The starting design is a nanobody modelled against a virulence factor domain-containing protein from Alphaproteobacteria. Its CDR1 and CDR2 loops rest mainly on a target helix, while CDR3 stretches across the neighbouring strands.

Target sequence: MAQKIIVYWRDIPAQILVKQGRKSARRELPAMFMEAIDACAMRIGAKDSDAYMAEWRRTDPVSVTDDLETEADAALTDLVSAYPKERLKTLLANGGSEHD

Starting nanobody: QVQLQESGGGLVQPGSSLRLSCAASGFDFNALQMHWVRQAPGKGPEWVSIIFGDGSLTNYATSVKGRFSISRDNPSKTLYLQMNSLRPEDSAVYYCARLRPILNLEGEFTYEIDYRGQGTQVTVSS

Numbering is sequential along each chain, not by an antibody scheme. All structures and outcomes here are computed predictions, and none has been confirmed by experiment.

## Mutant 1

Binder Gln33 hydrogen-bonds to target Asp38, and binder Pro101 rests on target Met53 and Trp56. What do Gln33His and Pro101Gly do?

Prediction: The pair is damaging, and no reliable binding arrangement emerges. Glycine may loosen CDR3, though either replacement could be responsible.

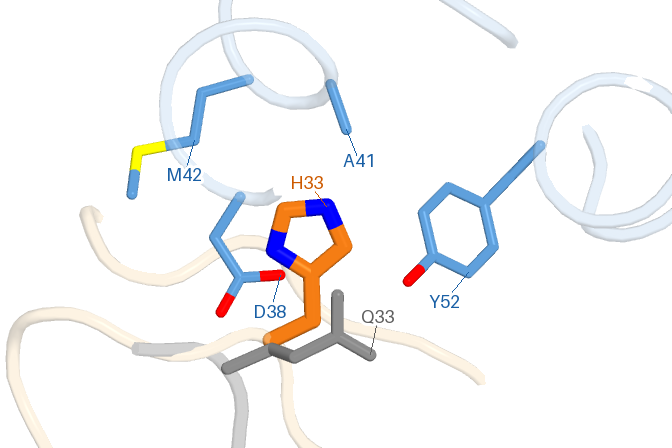
Gln33His beside target Asp38, Met42 and Tyr52, with the old side chain gray, the new one orange and target residues blue. These views use one predicted model apiece and draw its polar contacts as dashes; the discussion ignores those that don't recur across predictions.

## Mutant 2

Binder Leu32 grazes the target helix, while binder Phe109 lies against target Val7, Trp56 and Arg57. How do Leu32His and Phe109Glu fare?

Prediction: This is a poorer predicted binder that cannot be placed with confidence. A charge on the largely hydrophobic patch is one plausible cause.

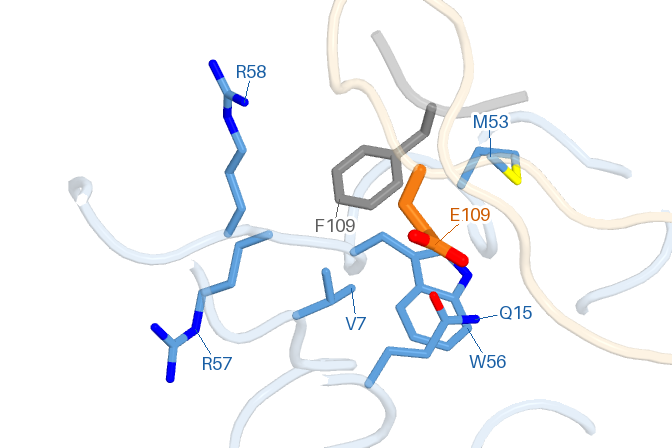
Phe109Glu near target Val7, Trp56 and Arg57.

## Mutant 3

Binder Asp28, in CDR1, sits close to target Glu35. What follows from Asp28Asn alone?

Prediction: The replacement is strongly advantageous and gives the current lead. Asn28 hydrogen-bonds to target Glu35, and binder Leu32 settles against target Met34. The neutral amide probably relieves repulsion between two acids while keeping a similar shape.

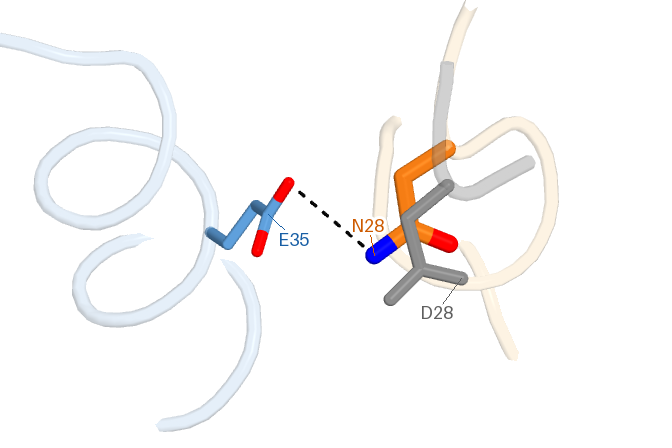
Asp28Asn beside target Glu35.

## Mutant 4

Binder Phe52, in CDR2, contacts target Asp38, Ala41, Met42 and Tyr52; binder Ile102 brushes target Gln15 and Arg26. What about Phe52Lys with Ile102Trp?

Prediction: The pair is severely damaging and leaves the nanobody's position uncertain. The added charge, the added bulk or both may be at fault.

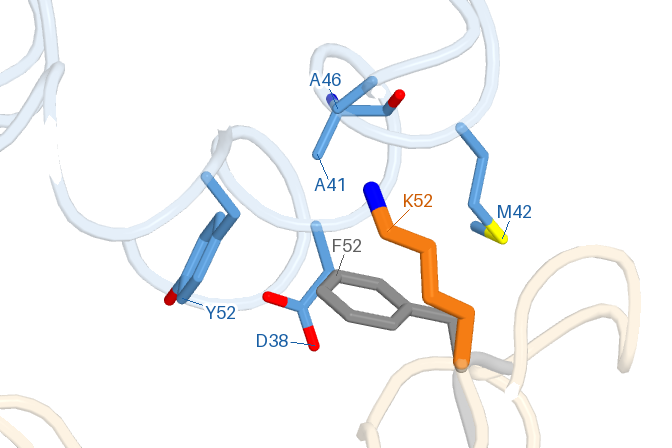
Phe52Lys, laid onto the earlier design's pose, near target Asp38, Ala41, Met42 and Tyr52.

## Mutant 5

Binder Leu105 contacts target Leu17, Lys19 and Arg22, whereas Ile102 makes only glancing contact. How do Ile102Leu and Leu105Asp compare with the current lead?

Prediction: They make a poorer predicted binder. Asp105 finds no stable partner, and binder Leu103 loses target Val7 and its backbone bond to target Arg26, suggesting that CDR3 shifts.

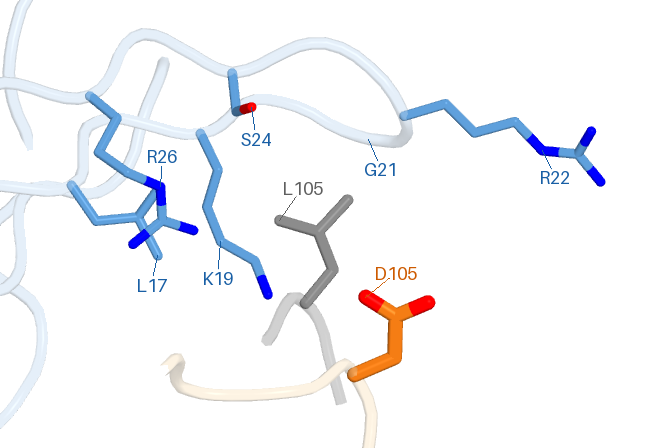
Leu105Asp near target Leu17, Lys19 and Arg22.

## Mutant 6

Binder Phe52 leans on the target helix, and binder Pro101 on target Met53 and Trp56. What happens with Phe52Ser and Pro101Val?

Prediction: The pair is tolerated, with little net change, and is not carried forward. Valine preserves proline's contacts and serine still touches target Met42, so neither ring appears essential.

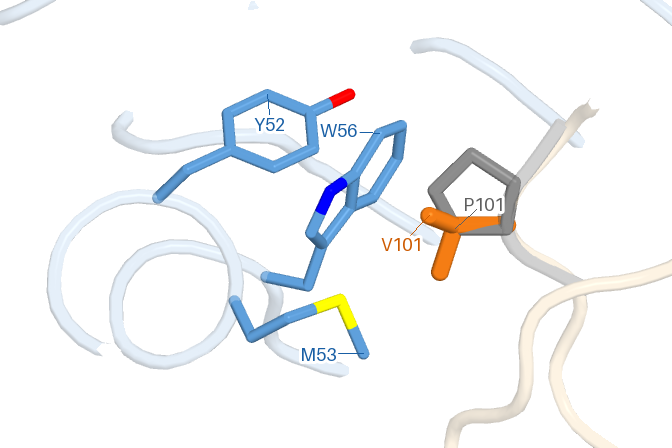
Pro101Val beside target Tyr52, Met53 and Trp56.

## Mutant 7

Binder Asn28 hydrogen-bonds to target Glu35, and binder Ser56 just reaches target Met42. What is the effect of Asn28Lys with Ser56Leu?

Prediction: The combination is damaging. Lys28 forms a salt bridge with target Glu35, while Leu56 makes no lasting contact. The flexible lysine may be worth less than the compact amide, or the leucine may carry the cost.

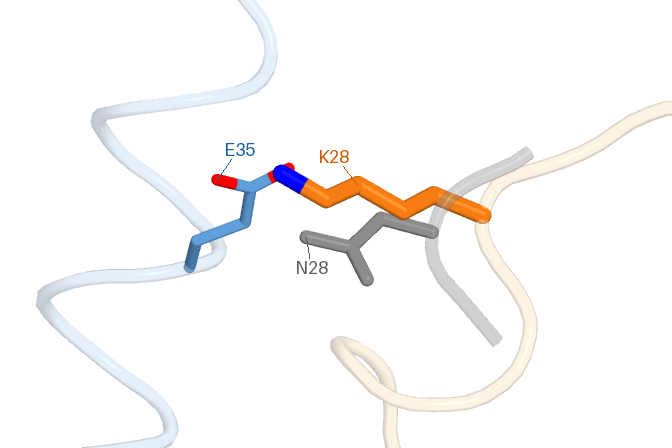
Asn28Lys beside target Glu35.

## Mutant 8

Binder Phe52 covers part of the target helix, and binder Ile102 skims target Arg26. Where do Phe52Gln and Ile102Tyr leave the design?

Prediction: It is a much poorer predicted binder. Tyr102 gains a hydrogen bond to target Arg26, but Gln52 keeps only target Asp38, and binder Asn28 and Ala31 leave target Glu35. The nanobody seems to shift at CDR1's expense.

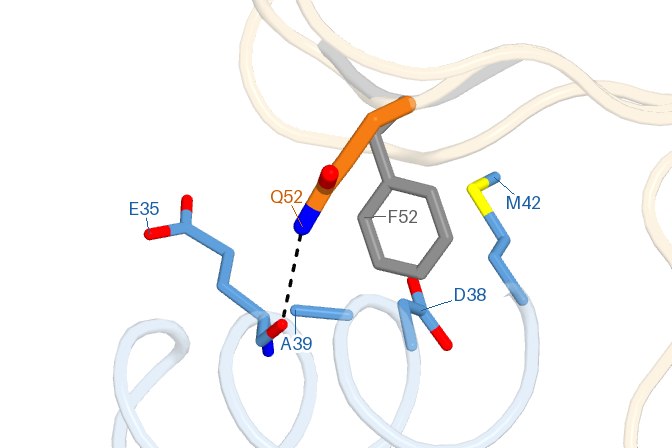
Phe52Gln, with the old binder laid onto the new pose, near target Glu35, Asp38 and Met42.

## Mutant 9

Binder Gly53 grazes target Met42, while binder Leu103 nestles among target Ile5, Val7, Leu17 and Arg58. What do Gly53Tyr and Leu103Ile bring?

Prediction: They are highly damaging, and no dependable complex is found. Tyrosine may crowd CDR2, or isoleucine's branch near the backbone may fit the strand patch badly.

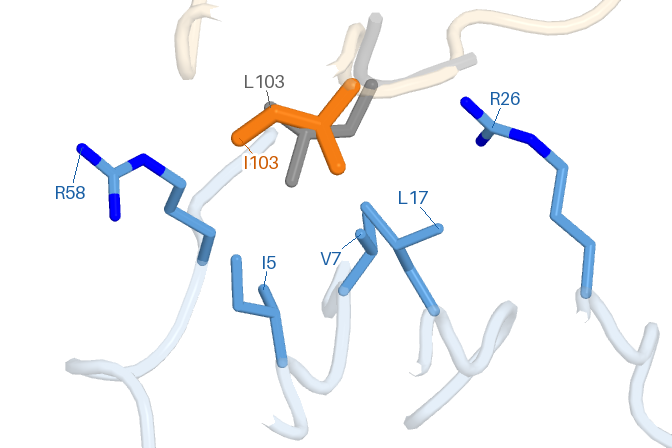
Leu103Ile among target Ile5, Val7, Leu17 and Arg58.

## Mutant 10

Binder Phe109 contacts target Val7, Trp56 and Arg57, and binder Tyr111 meets target Met53. How do Phe109Tyr and Tyr111His perform?

Prediction: Modelled binding is far poorer. His111 retains target Met53; Tyr109 hydrogen-bonds to the target backbone at Arg57 and Arg58 but leaves Val7. Satisfying the hydroxyl may pull the ring from its hydrophobic seat, although histidine could also contribute.

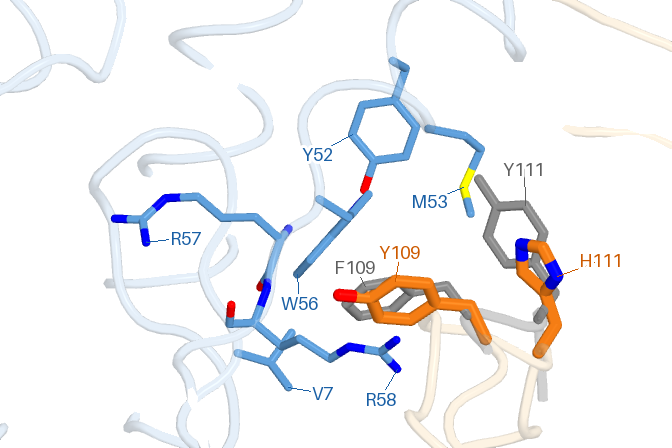
Phe109Tyr and Tyr111His near target Val7, Met53, Trp56, Arg57 and Arg58.

## Mutant 11

Binder Arg100 forms a salt bridge with target Glu28, and binder Gly107 scarcely reaches target Arg58. What comes of Arg100Ile with Gly107Leu?

Prediction: The pair is advantageous, and both join the current lead. Leu107 lies against target Ile5, Lys19 and Arg58, while Ile100 makes little contact. The new packing, plausibly along the carbon stems of lysine and arginine, may outweigh the lost salt bridge.

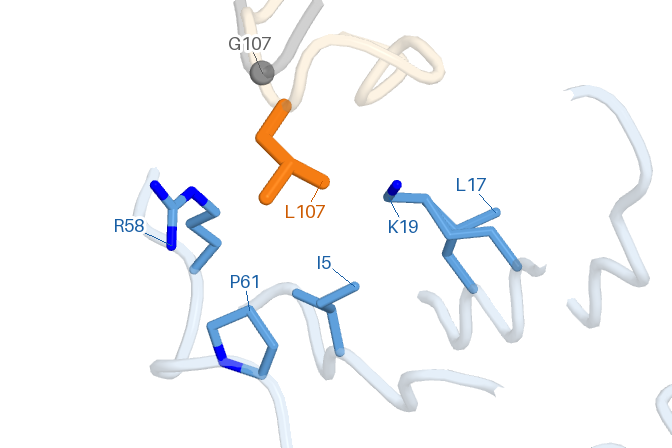
Gly107Leu beside target Ile5, Lys19 and Arg58.

## Mutant 12

Binder Leu105 now rests on target Lys19 and Arg22, and binder Tyr111 on target Met53. What changes with Leu105Glu and Tyr111Met?

Prediction: The outcome is about even, so the pair is tolerated but not kept. Met111 holds target Met53, and Glu105 only brushes target Lys19. Contacts gained and lost elsewhere in CDR3 may cancel out.

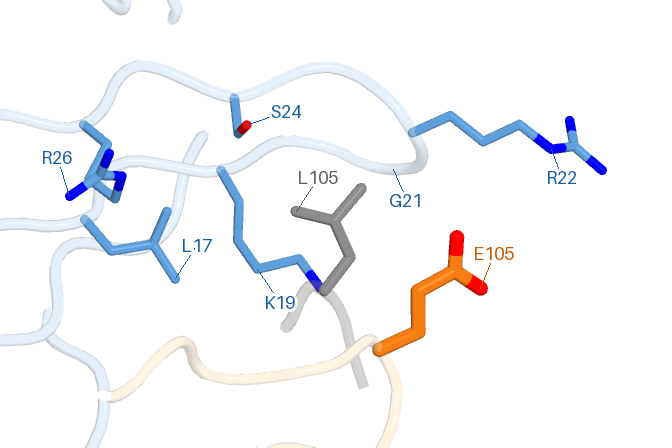
Leu105Glu near target Leu17, Lys19 and Arg22.

## Mutant 13

Binder Leu32 touches target Met34 and Glu35, and binder Phe52 meets target Ala41, Met42 and Tyr52. How does the design respond to Leu32Tyr and Phe52Ile?

Prediction: The replacements are very damaging. Tyr32 merely skims the helix, Ile52 keeps only target Met42, and binder Asn28 loses its packing against target Glu35. The altered shapes probably spoil the fit along the helix.

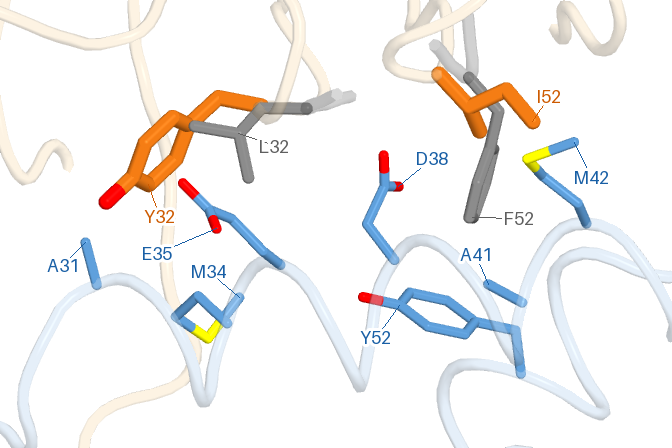
Phe52Ile and Leu32Tyr near target Met34, Glu35, Asp38 and Met42.

## Mutant 14

Binder Gln33 hydrogen-bonds to target Asp38 and Tyr52, while binder Gly53 lightly touches target Met42. What results from Gln33Phe and Gly53Pro?

Prediction: This is a better predicted binder and becomes the current lead. Phe33 keeps the backbone bond to target Asp38 and reaches target Ala41, while Pro53 rests on target Met42. Hydrophobic contact may more than repay the lost side-chain hydrogen bonds.

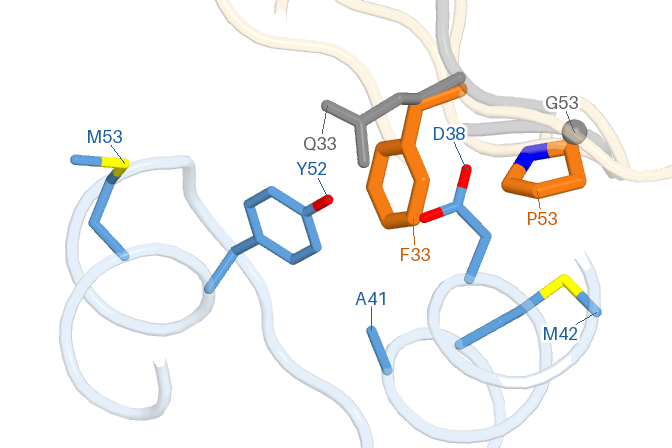
Gln33Phe and Gly53Pro beside target Asp38, Ala41, Met42 and Tyr52.

## Mutant 15

Binder Asn28 bonds to target Glu35, and binder Leu107 contacts target Ile5, Lys19 and Arg58. What do Asn28Gly and Leu107Gln do together?

Prediction: They are damaging. Gln107 keeps those partners and adds a hydrogen bond to target Arg58, but Gly28 hardly reaches target Glu35. Losing the asparagine looks the likelier cause.

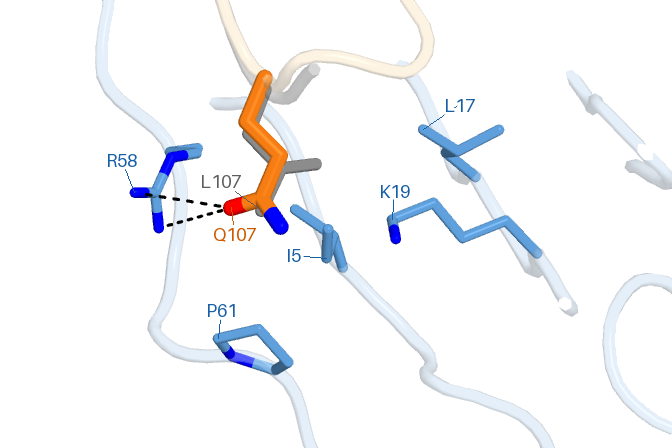
Leu107Gln beside target Ile5, Lys19 and Arg58.

## Mutant 16

Binder Phe52 now lies on target Met42, Ala46 and Lys47, and binder Asn104 grazes target Leu17 and Arg26. How do Phe52Asp and Asn104Asp fare?

Prediction: The mutant is a far poorer predicted binder. Asp104 stays peripheral, Asp52 has no consistent partner, and binder Asn28 and Ala31 lose target Glu35. An acid may be unwelcome near this acidic helix.

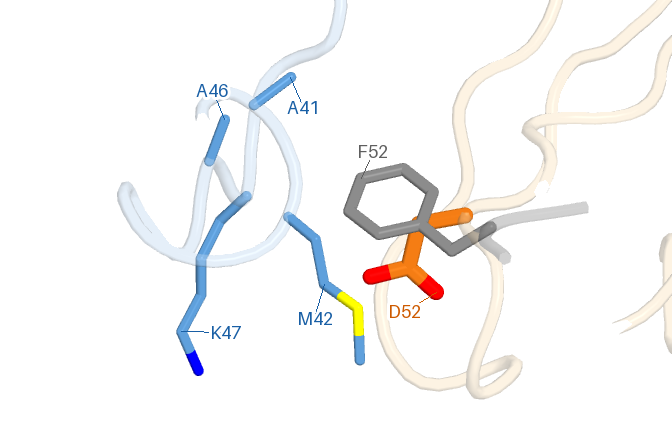
Phe52Asp near target Met42, Ala46 and Lys47.

## Mutant 17

Binder Phe52 still contacts target Met42, Ala46 and Lys47, and binder Asp114 sits near target Glu28. What about Phe52Ser with Asp114Gln?

Prediction: The pair is advantageous and is carried forward. Ser52 retains target Met42, and Gln114 hydrogen-bonds to target Glu28. Relief of charge repulsion is a plausible reason, although neither replacement is tested alone.

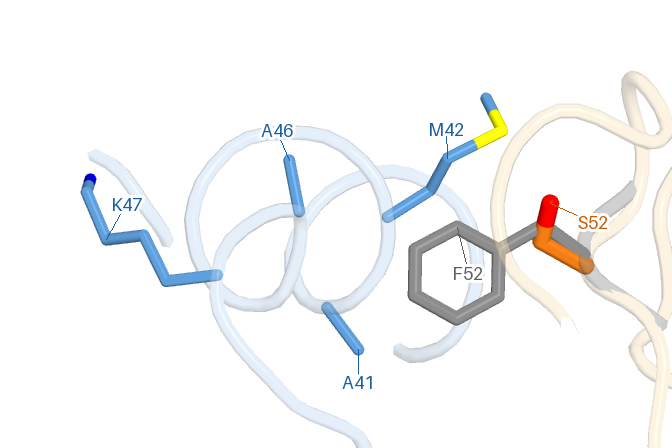
Phe52Ser near target Met42, Ala46 and Lys47.

## The final design

Mutant 17 is the best design overall and a far better predicted binder than the start. It carries Asp28Asn, Gln33Phe, Phe52Ser, Gly53Pro, Arg100Ile, Gly107Leu and Asp114Gln.

Final sequence: QVQLQESGGGLVQPGSSLRLSCAASGFNFNALFMHWVRQAPGKGPEWVSIISPDGSLTNYATSVKGRFSISRDNPSKTLYLQMNSLRPEDSAVYYCARLIPILNLELEFTYEIQYRGQGTQVTVSS

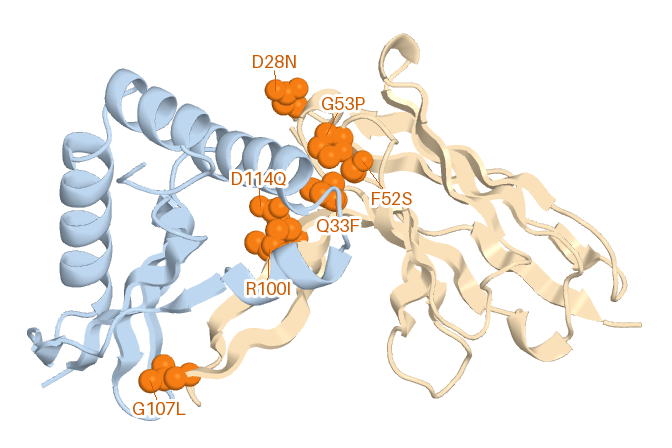
The final complex, with the target pale blue, the binder pale orange and side chains that differ from the start as orange spheres.

## What this target wants

The predictions favor neutral amides over acids opposite the target's glutamates: binder Asn28 at target Glu35 and, less certainly, binder Gln114 at target Glu28.

Along the helix, they favor binder Phe33 and Pro53 against target Ala41 and Met42, with target Asp38 held by the Phe33 backbone and a salt bridge from binder Arg98. Binder position 52 accepts phenylalanine or serine.

Across the strands, they favor hydrophobic CDR3 side chains: Leu103, Leu107 and Phe109 cover target Ile5, Val7, Leu17, Trp56 and Arg58. Binder positions 101, 105 and 111 allow some variation.

The predictions argue against acids facing the helix, polar groups at binder position 109, large aromatics at 102 and changes that pull CDR1 from target Glu35. Most of these lessons come from paired replacements, so they describe favored combinations more surely than single residues.